The starting design is a helical minibinder of 93 residues, and its target is the flagellar basal body rod protein FlgB from Ahrensia.

Target sequence: METTSIFSIASTNAQWLSARQATVAGNIANANVTTYKALDTASFADTLNDVTNKMELTNVNHLTGTRSIGDVAIESSGKGVSLEAELAKSSQVRSQTELNTAITSSFHRMLLMTVKP

Starting design: HEEERRRREEENRRRMERIREKMRRYIDRLEEMYGEMSPKLKRLYELYKELIEDILAGDYSPELLENARILLKAMEKTIIEMYRREKEEEANS

In silico complex, binder last:
């Protein structure tokens, strides 16, 4: 790969954010189930690294029985659901989505400036 | 209890500073190339610098800042590639 596209990285970030929102929603929906253990995504950095190096990865997910949402690994915290923690994660997902959009929109505008007079 | 809280706060502070320093290095690296940039590329660099400075002025968690840094690194790489292509075009003209 000669260059890594910022738009490819931003797309992976959007997928990661979607996966994190899904785990938050699932945790909240099961907050009253005393045996339910909260789930979370792997970090974005790890997800991006796994996606970038996918051809070098073995069948780790198949061997370990690891859950995933698309390319995003899902991990158990081993702890019950904390609604306060899940609401904080939901706020962080919103903030990260806004920041990701702002950065990529700025870059789109910058590229349009260099292509056009 | 208080000691663990203090340790966690210090670790976050160090983590934040490392991320911020990397972002500043992206600006510094591009600044070294600034004098040789085309007018359009200079404008792109200035907007990129402003974006980083705005993010550095914000109050973001270490996780959010790290995720932003990853995107900003990709932008730095793209700007460097644009610079190299311009220099190749000048050499071929």
């Amino acid at each position: 790969m000669e260059t890594t596209s910022i738009f490819s990285i931003a797309s992976t970030n959007a997928q990661w954010l979607s996966a994190r929102q899904a785990t938050v929603a699932g945790n909240i929906a099961n907050a009253n189930v005393t045996t339910y253990k909260a789930l979370d995504t792997a970090s974005f950095a790890d997800t991006l690294n796994d996606v970038t190096n996918k051809m070098e990865l073995t069948n780790v997910n198949h061997l370990t029985g690891t859950r995933s949402i698309g390319d995003v690994a899902i991990e158990s915290s081993g702890k019950g659901v904390s609604l306060e923690a899940e609401l904080a994660k939901s706020s962080q997902v919103r903030s990260q989505t806004e920041l990701n959009t702002a950065i990529t929109s700025s870059f789109h505008r910058m590229l349009l400036m260099t292509v056009k007079p | 209890h208080e000691e663990e809280r203090r340790r966690r706060e210090e670790e976050n502070r160090r983590r934040m500073e490392r991320i911020r320093e990397k972002m500043r290095r992206y600006i510094d690296r591009l600044e070294e190339m600034y004098g040789e940039m085309s007018p359009k590329l200079k404008r792109l660099y200035e907007l990129y610098k402003e974006l980083i400075e705005d993010i550095l002025a914000g109050d973001y968690s270490p996780e959010l800042l790290e995720n932003a840094r990853i995107l900003l690194k990709a932008m730095e790489k793209t700007i460097i590639e644009m610079y190299r292509r311009e220099k190749e075009e000048e050499a071929n003209s």

The binder's second helix lies along the target from L99 to P117. Its third helix meets that same stretch, along with target residues I6, I9, A10, R20, F44, A45, S95 and Q96. Most contacts are nonpolar. Every structure and binding effect here comes from computation, not measurement. Replacements are always in the binder, and each variant is made from the running best, initially the starting design.

## Variant 1

Binder E63 forms a salt bridge with target R20. Is E63L a good or bad idea for binding?

Result: A bad idea; predicted binding drops. Leucine only grazes target R20, Q92 and Q96, and binder I55 loses target L99. Such light contact probably cannot replace the charge pair.

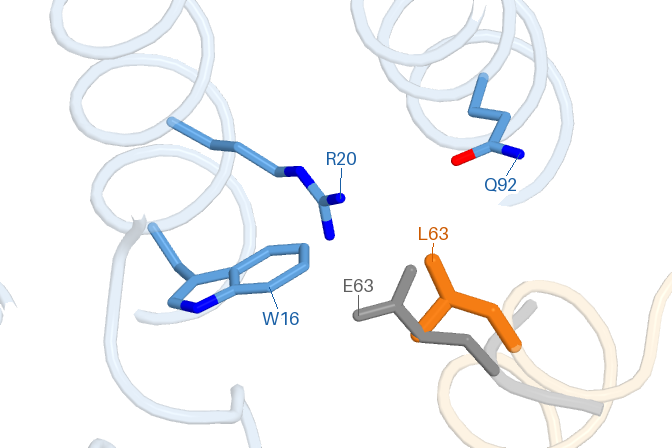
E63L near target W16, R20 and Q92, with old side chains gray, new ones orange and target residues blue in all close-ups. These views use one predicted model apiece and draw its polar contacts as dashes; the text follows the consensus of the predictions, so the two can differ.

## Variant 2

Binder L71 rests against target I9, A10 and I103. Does L71N, combined with E63A at the salt bridge, weaken binding?

Result: Yes, predicted binding falls sharply. The binder has no reliable modelled placement, so new contacts cannot be read. Losing a charge pair while putting an amide among nonpolar residues may be too much, but the effects cannot be separated.

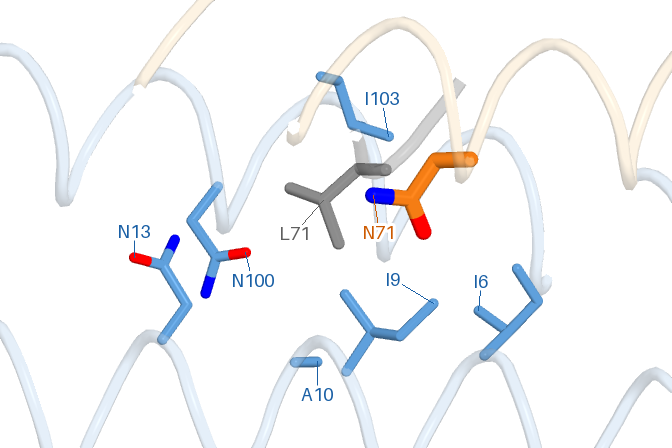
L71N with target I6, I9, A10, N13, N100 and I103.

## Variant 3

Binder M23, in the first helix, has no consistent target contact, while L47 touches target M110 and M113. Would M23V with L47M make binding worse or better?

Result: Better, by prediction, and both replacements join the running best. V23 remains off the interface, while M47 keeps both methionines and adds target R109. Its longer, flexible side chain may explain the gain, though neither replacement is tested alone.

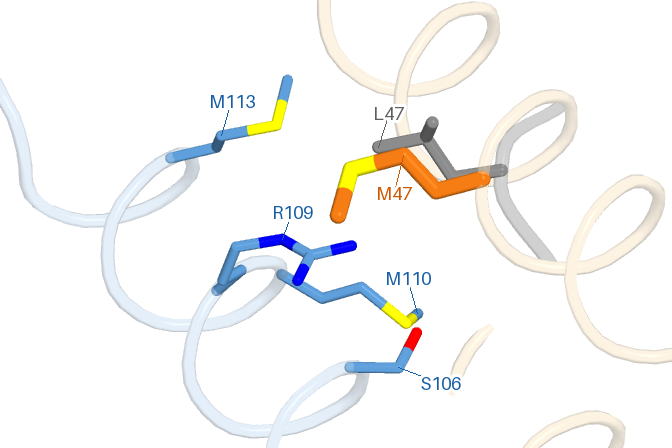
L47M with target S106, R109, M110 and M113.

## Variant 4

Binder L51 sits against target I103 and S106. Is the L51E variant better, worse or the same as the running best?

Result: Worse, in the prediction. Glutamate merely brushes target A102, I103 and S106, and binder T78 loses target F107. A carboxylate probably fits poorly beside I103, with no positive partner to offset shedding water.

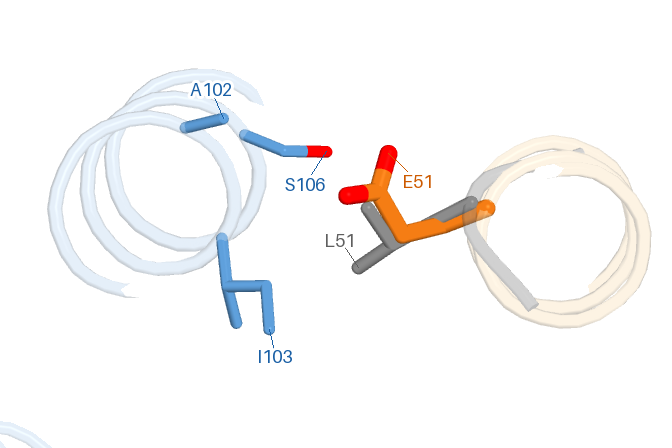
L51E with target A102, I103 and S106.

## Variant 5

Binder E63 pairs with target R20, and L71 touches target I9, A10 and I103. Is E63D with L71M a good or bad idea?

Result: A bad idea; computed affinity falls. D63 holds no lasting contact, suggesting that the right charge on a shorter side chain cannot reach R20. M71 keeps A10 and I103 but trades I9 for target N100. Either replacement could be responsible.

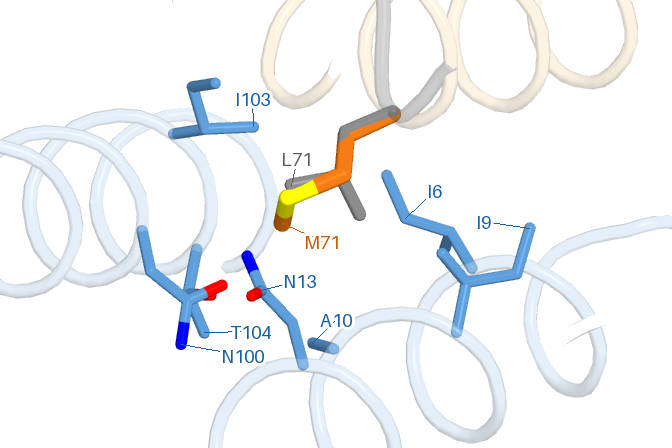
L71M with target I6, I9, A10, N100 and I103.

## Variant 6

Binder L51 contacts target I103 and S106, and A74 contacts target I6. Does L51I with A74E weaken binding?

Result: Yes, it is predicted to. I51 retains only I103, while E74 touches target I6 and I9. Isoleucine's earlier branch may fit less well, and glutamate brings charge against nonpolar side chains; their shares of the loss are unknown.

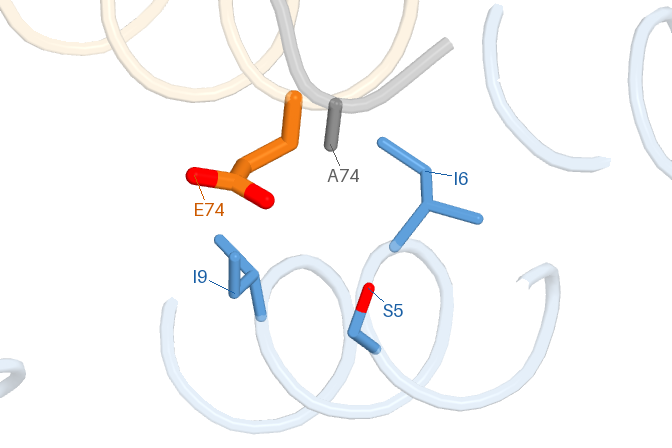
A74E with target S5, I6 and I9.

## Variant 7

In the running best, binder L64 lies against target Q92, S95 and Q96. Would L64R make binding worse or better?

Result: Worse, as modelled. Arginine hydrogen-bonds to S95 and still touches Q96. Elsewhere some contacts form, but binder R43, L51 and I55 lose target M113, I103 and L99, respectively. The long, charged side chain may shift the binder at a cost the hydrogen bond cannot repay.

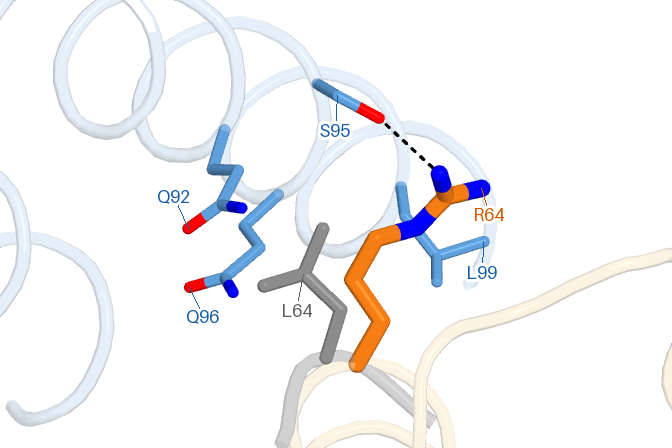
L64R with target Q92, S95, Q96 and L99.

## Variant 8

Binder L44 touches target M110. How does L44A compare with the running best: better, worse or the same?

Result: Better in predicted binding, so L44A is carried forward. Alanine still touches M110, and binder K40 regains its contact with target P117 and its hydrogen bond to the backbone of K116. Less bulk may let this end of the helix settle against the target.

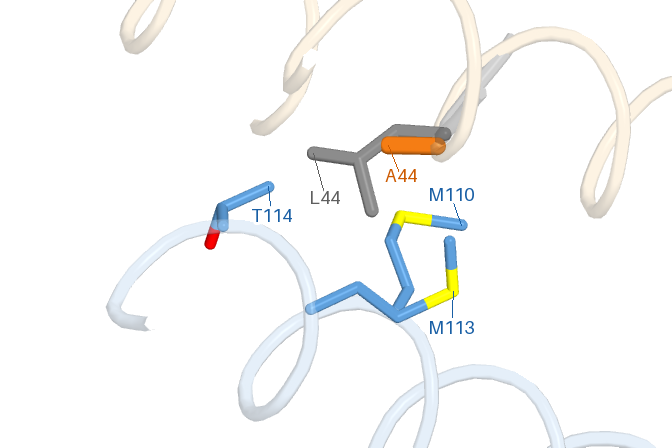
L44A with target M110, M113 and T114.

## Variant 9

Binder K40 touches target T114 and P117 and hydrogen-bonds to the K116 backbone, while E63 pairs with target R20. Is K40G with E63N a good or bad idea?

Result: A bad idea; expected affinity declines. G40 only skims target M113 and T114, and N63 finds no stable partner. Binder R43 gains a hydrogen bond to the M113 backbone, apparently too little to offset losses at both ends of the interface. Neither replacement is isolated.

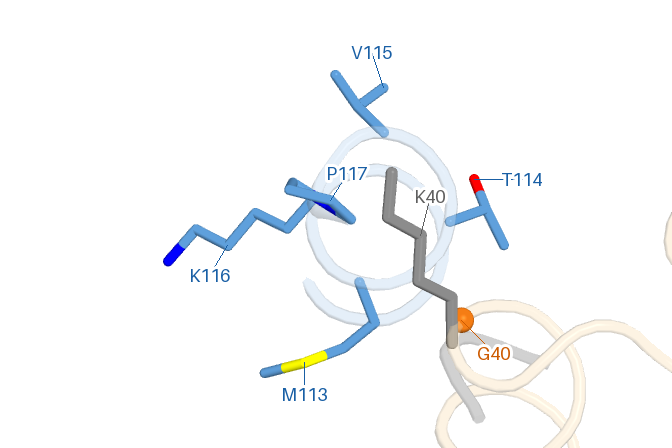
K40G with target M113, T114, K116 and P117.

## Variant 10

Binder L64 now touches target S95, Q96 and L99, beside the bridge from E63 to target R20. Does E63W with L64M weaken binding?

Result: No, predicted binding looks unaffected, and the running best stays. W63 spreads over target W16, L17, Q92, V93 and Q96 and hydrogen-bonds to Q92. M64 touches Q92, S95 and Q96, while binder N67 loses its hold on Q96. Broad aromatic contact may compensate for the missing salt bridge, at least alongside M64.

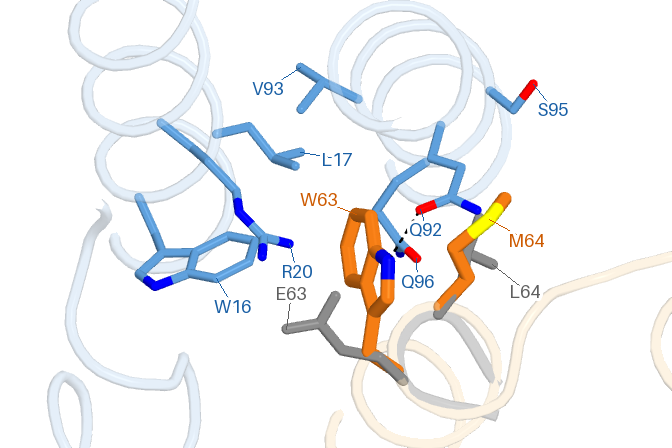
E63W and L64M with target W16, L17, R20, Q92, S95 and Q96.

## Variant 11

Binder E81 touches target E2. Would E81G make binding worse or better?

Result: Neither, by prediction, and it is not kept. Glycine makes no persistent target contact, so the meeting of these glutamates probably contributes little.

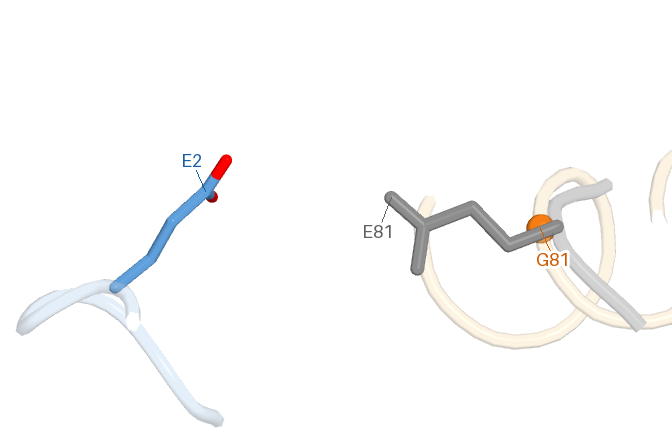
E81G near target E2.

## Variant 12

E81R reverses the charge of the binder residue touching target E2. Is this variant better, worse or the same as the running best?

Result: About the same, as computed, so E81 stays. Arginine could in principle pair with E2 but forms no lasting contact, perhaps because the target's N-terminus is mobile.

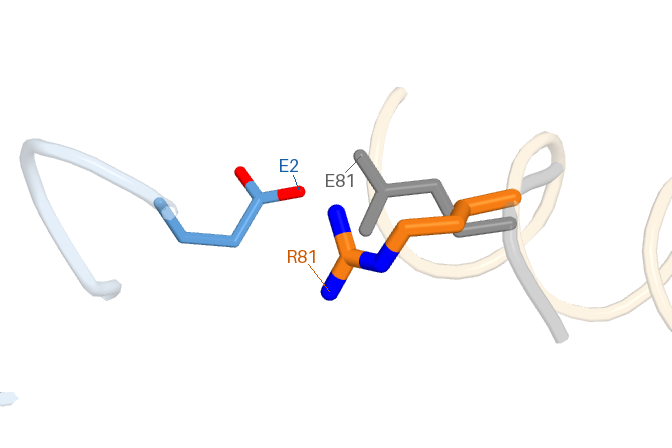
E81R near target E2.

## Variant 13

Binder I70 rests on target F44 and A45. Is I70Y a good or bad idea?

Result: Neither, really; predicted binding holds steady and I70 stays. Tyrosine keeps both partners and adds target L48, while binder L71 and L72 gain target N100 and I103, respectively. There seems to be room for a ring, but the contacts do not explain why it brings no gain.

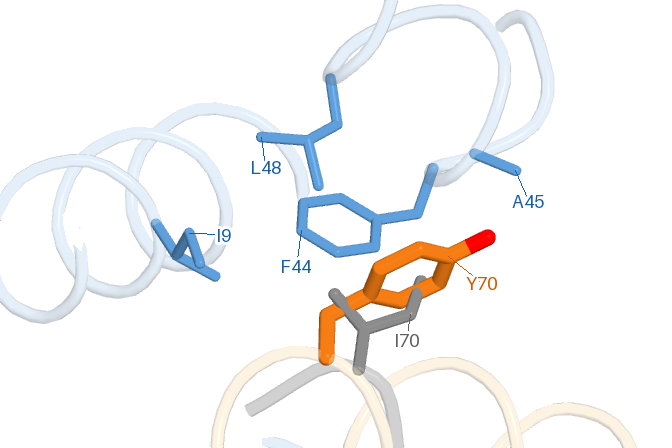
I70Y with target I9, F44, A45 and L48.

## Variant 14

Binder R43 leans on target M113. Does R43F weaken binding?

Result: No, modelled binding is about level, and the running best is unchanged. Phenylalanine also touches M113, although binder M47 loses that residue and K40 loses target P117. Nonpolar contact, which either side chain can supply, may matter more here than charge.

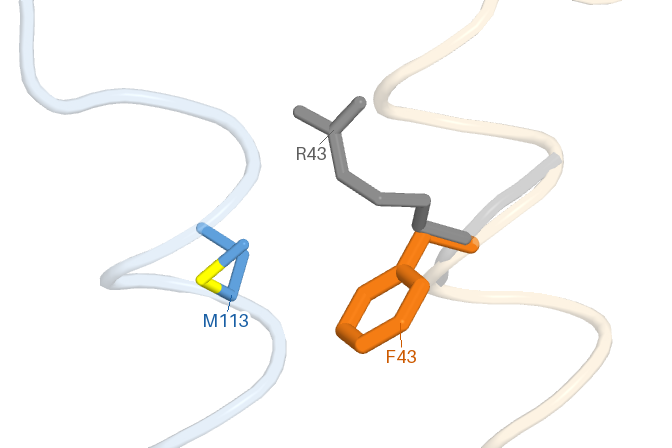
R43F with target M113.

## Variant 15

Binder A74 faces target I6. Would A74I make binding worse or better?

Result: Worse, in the prediction, even though isoleucine touches both target I6 and I9. The earlier glutamate reached the same pair in a variant that also fell behind. Together they suggest that space here is tight, whatever the polarity.

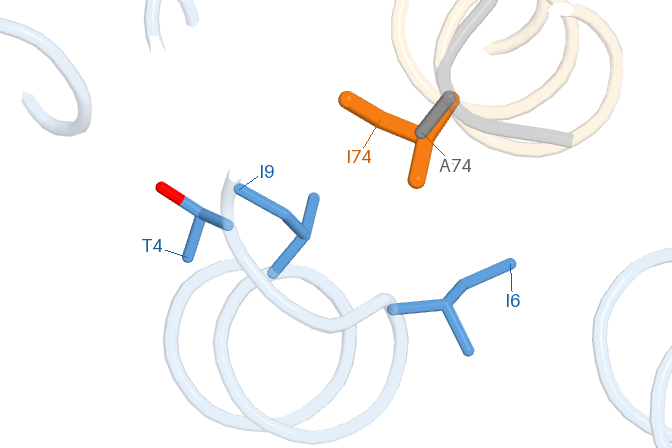
A74I with target T4, I6 and I9.

## Variant 16

Binder L51 contacts target I103 and S106. Is L51Q better, worse or the same as the running best?

Result: Worse for predicted binding. Glutamine keeps only I103; binder L64 loses target S95, while E63 gains target W16. Since a neutral amide also falls short, charge alone is unlikely to explain the L51E result. The site seems to prefer leucine's nonpolar shape.

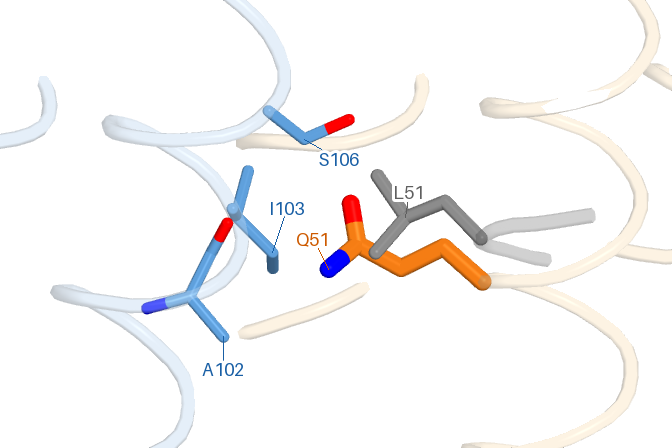
L51Q with target A102, I103 and S106.

## Variant 17

E81D shortens the binder side chain that touches target E2 while keeping its charge. Is that a good or bad idea?

Result: Neither; computed affinity hardly moves, and E81 remains. Like glycine and arginine, aspartate has no regular target partner, which suggests this position is peripheral.

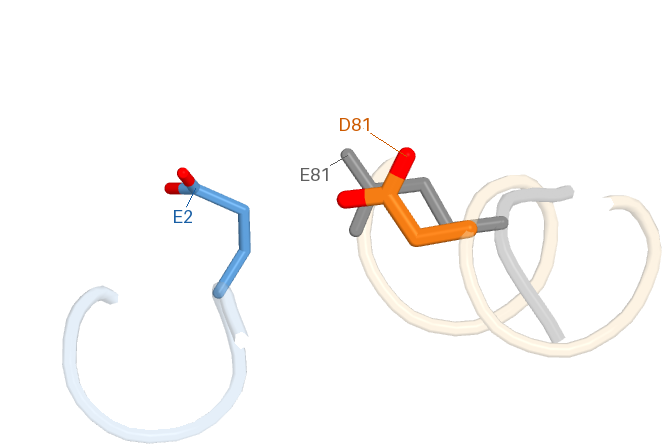
E81D near target E2.

## Variant 18

In the running best, binder M75 touches target I6, F107 and M110. Does M75W weaken binding?

Result: No, it is predicted to strengthen it, and this becomes the running best. Tryptophan keeps those partners and adds target I103 and S106. Binder L71 gains target I6 and N100, and L72 gains I103, though L51 loses S106. The broad indole ring probably fills this largely nonpolar hollow more completely.

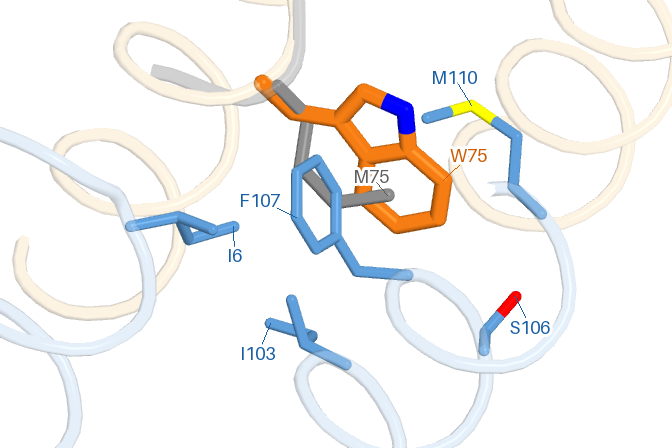
M75W with target I6, I103, S106, F107 and M110.

## Variant 19

Binder N67 touches target F44 and Q96 and hydrogen-bonds to Q96. Would N67H make binding worse or better?

Result: Much worse, by prediction. Histidine touches target W16 and F44 but loses Q96. The bridge from binder E63 to target R20 also disappears, as do the contacts of binder I70 with target A45 and binder L72 with target I103. The bulkier ring probably misses asparagine's hydrogen-bond geometry and displaces neighbouring parts of the helix.

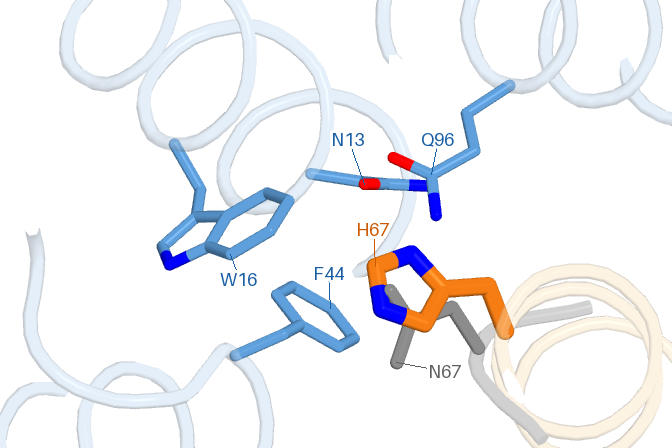
N67H with target N13, W16, F44 and Q96.

## What the target asks of a binder

The overall best is variant 18, which carries M23V, L44A, L47M and M75W and is predicted to bind far better than the starting design.

Final design: HEEERRRREEENRRRMERIREKVRRYIDRLEEMYGEMSPKLKRAYEMYKELIEDILAGDYSPELLENARILLKAWEKTIIEMYRREKEEEANS

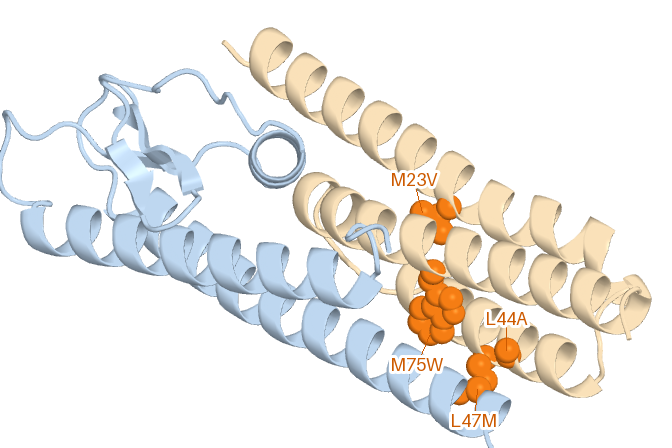
The whole final complex, with the target pale blue, the binder pale orange and side chains that differ from the start as orange spheres.

The predictions favor a nonpolar core covering target I6, I9, I103, F107 and M110, with a large aromatic at binder position 75 and leucines at 51 and 71. Methionine at 47 extends this surface to target R109, though its benefit is seen only together with M23V. Binder positions 44 and 74 do best with small alanine.

Around that core, the predictions favor asparagine at binder position 67 for its hydrogen bond to target Q96, and glutamate at 63 to reach target R20, with W63 plus M64 an equal alternative. Lysine at 40 holds the target's C-terminal end, although its importance is not tested alone. Binder position 81 tolerates varied side chains, and 43 and 70 accept aromatics without gain.

The predictions argue against polar side chains at binder position 51, extra bulk at 74, arginine at 64 and especially histidine at 67. They also disfavor giving up the R20 salt bridge without substantial contact in its place.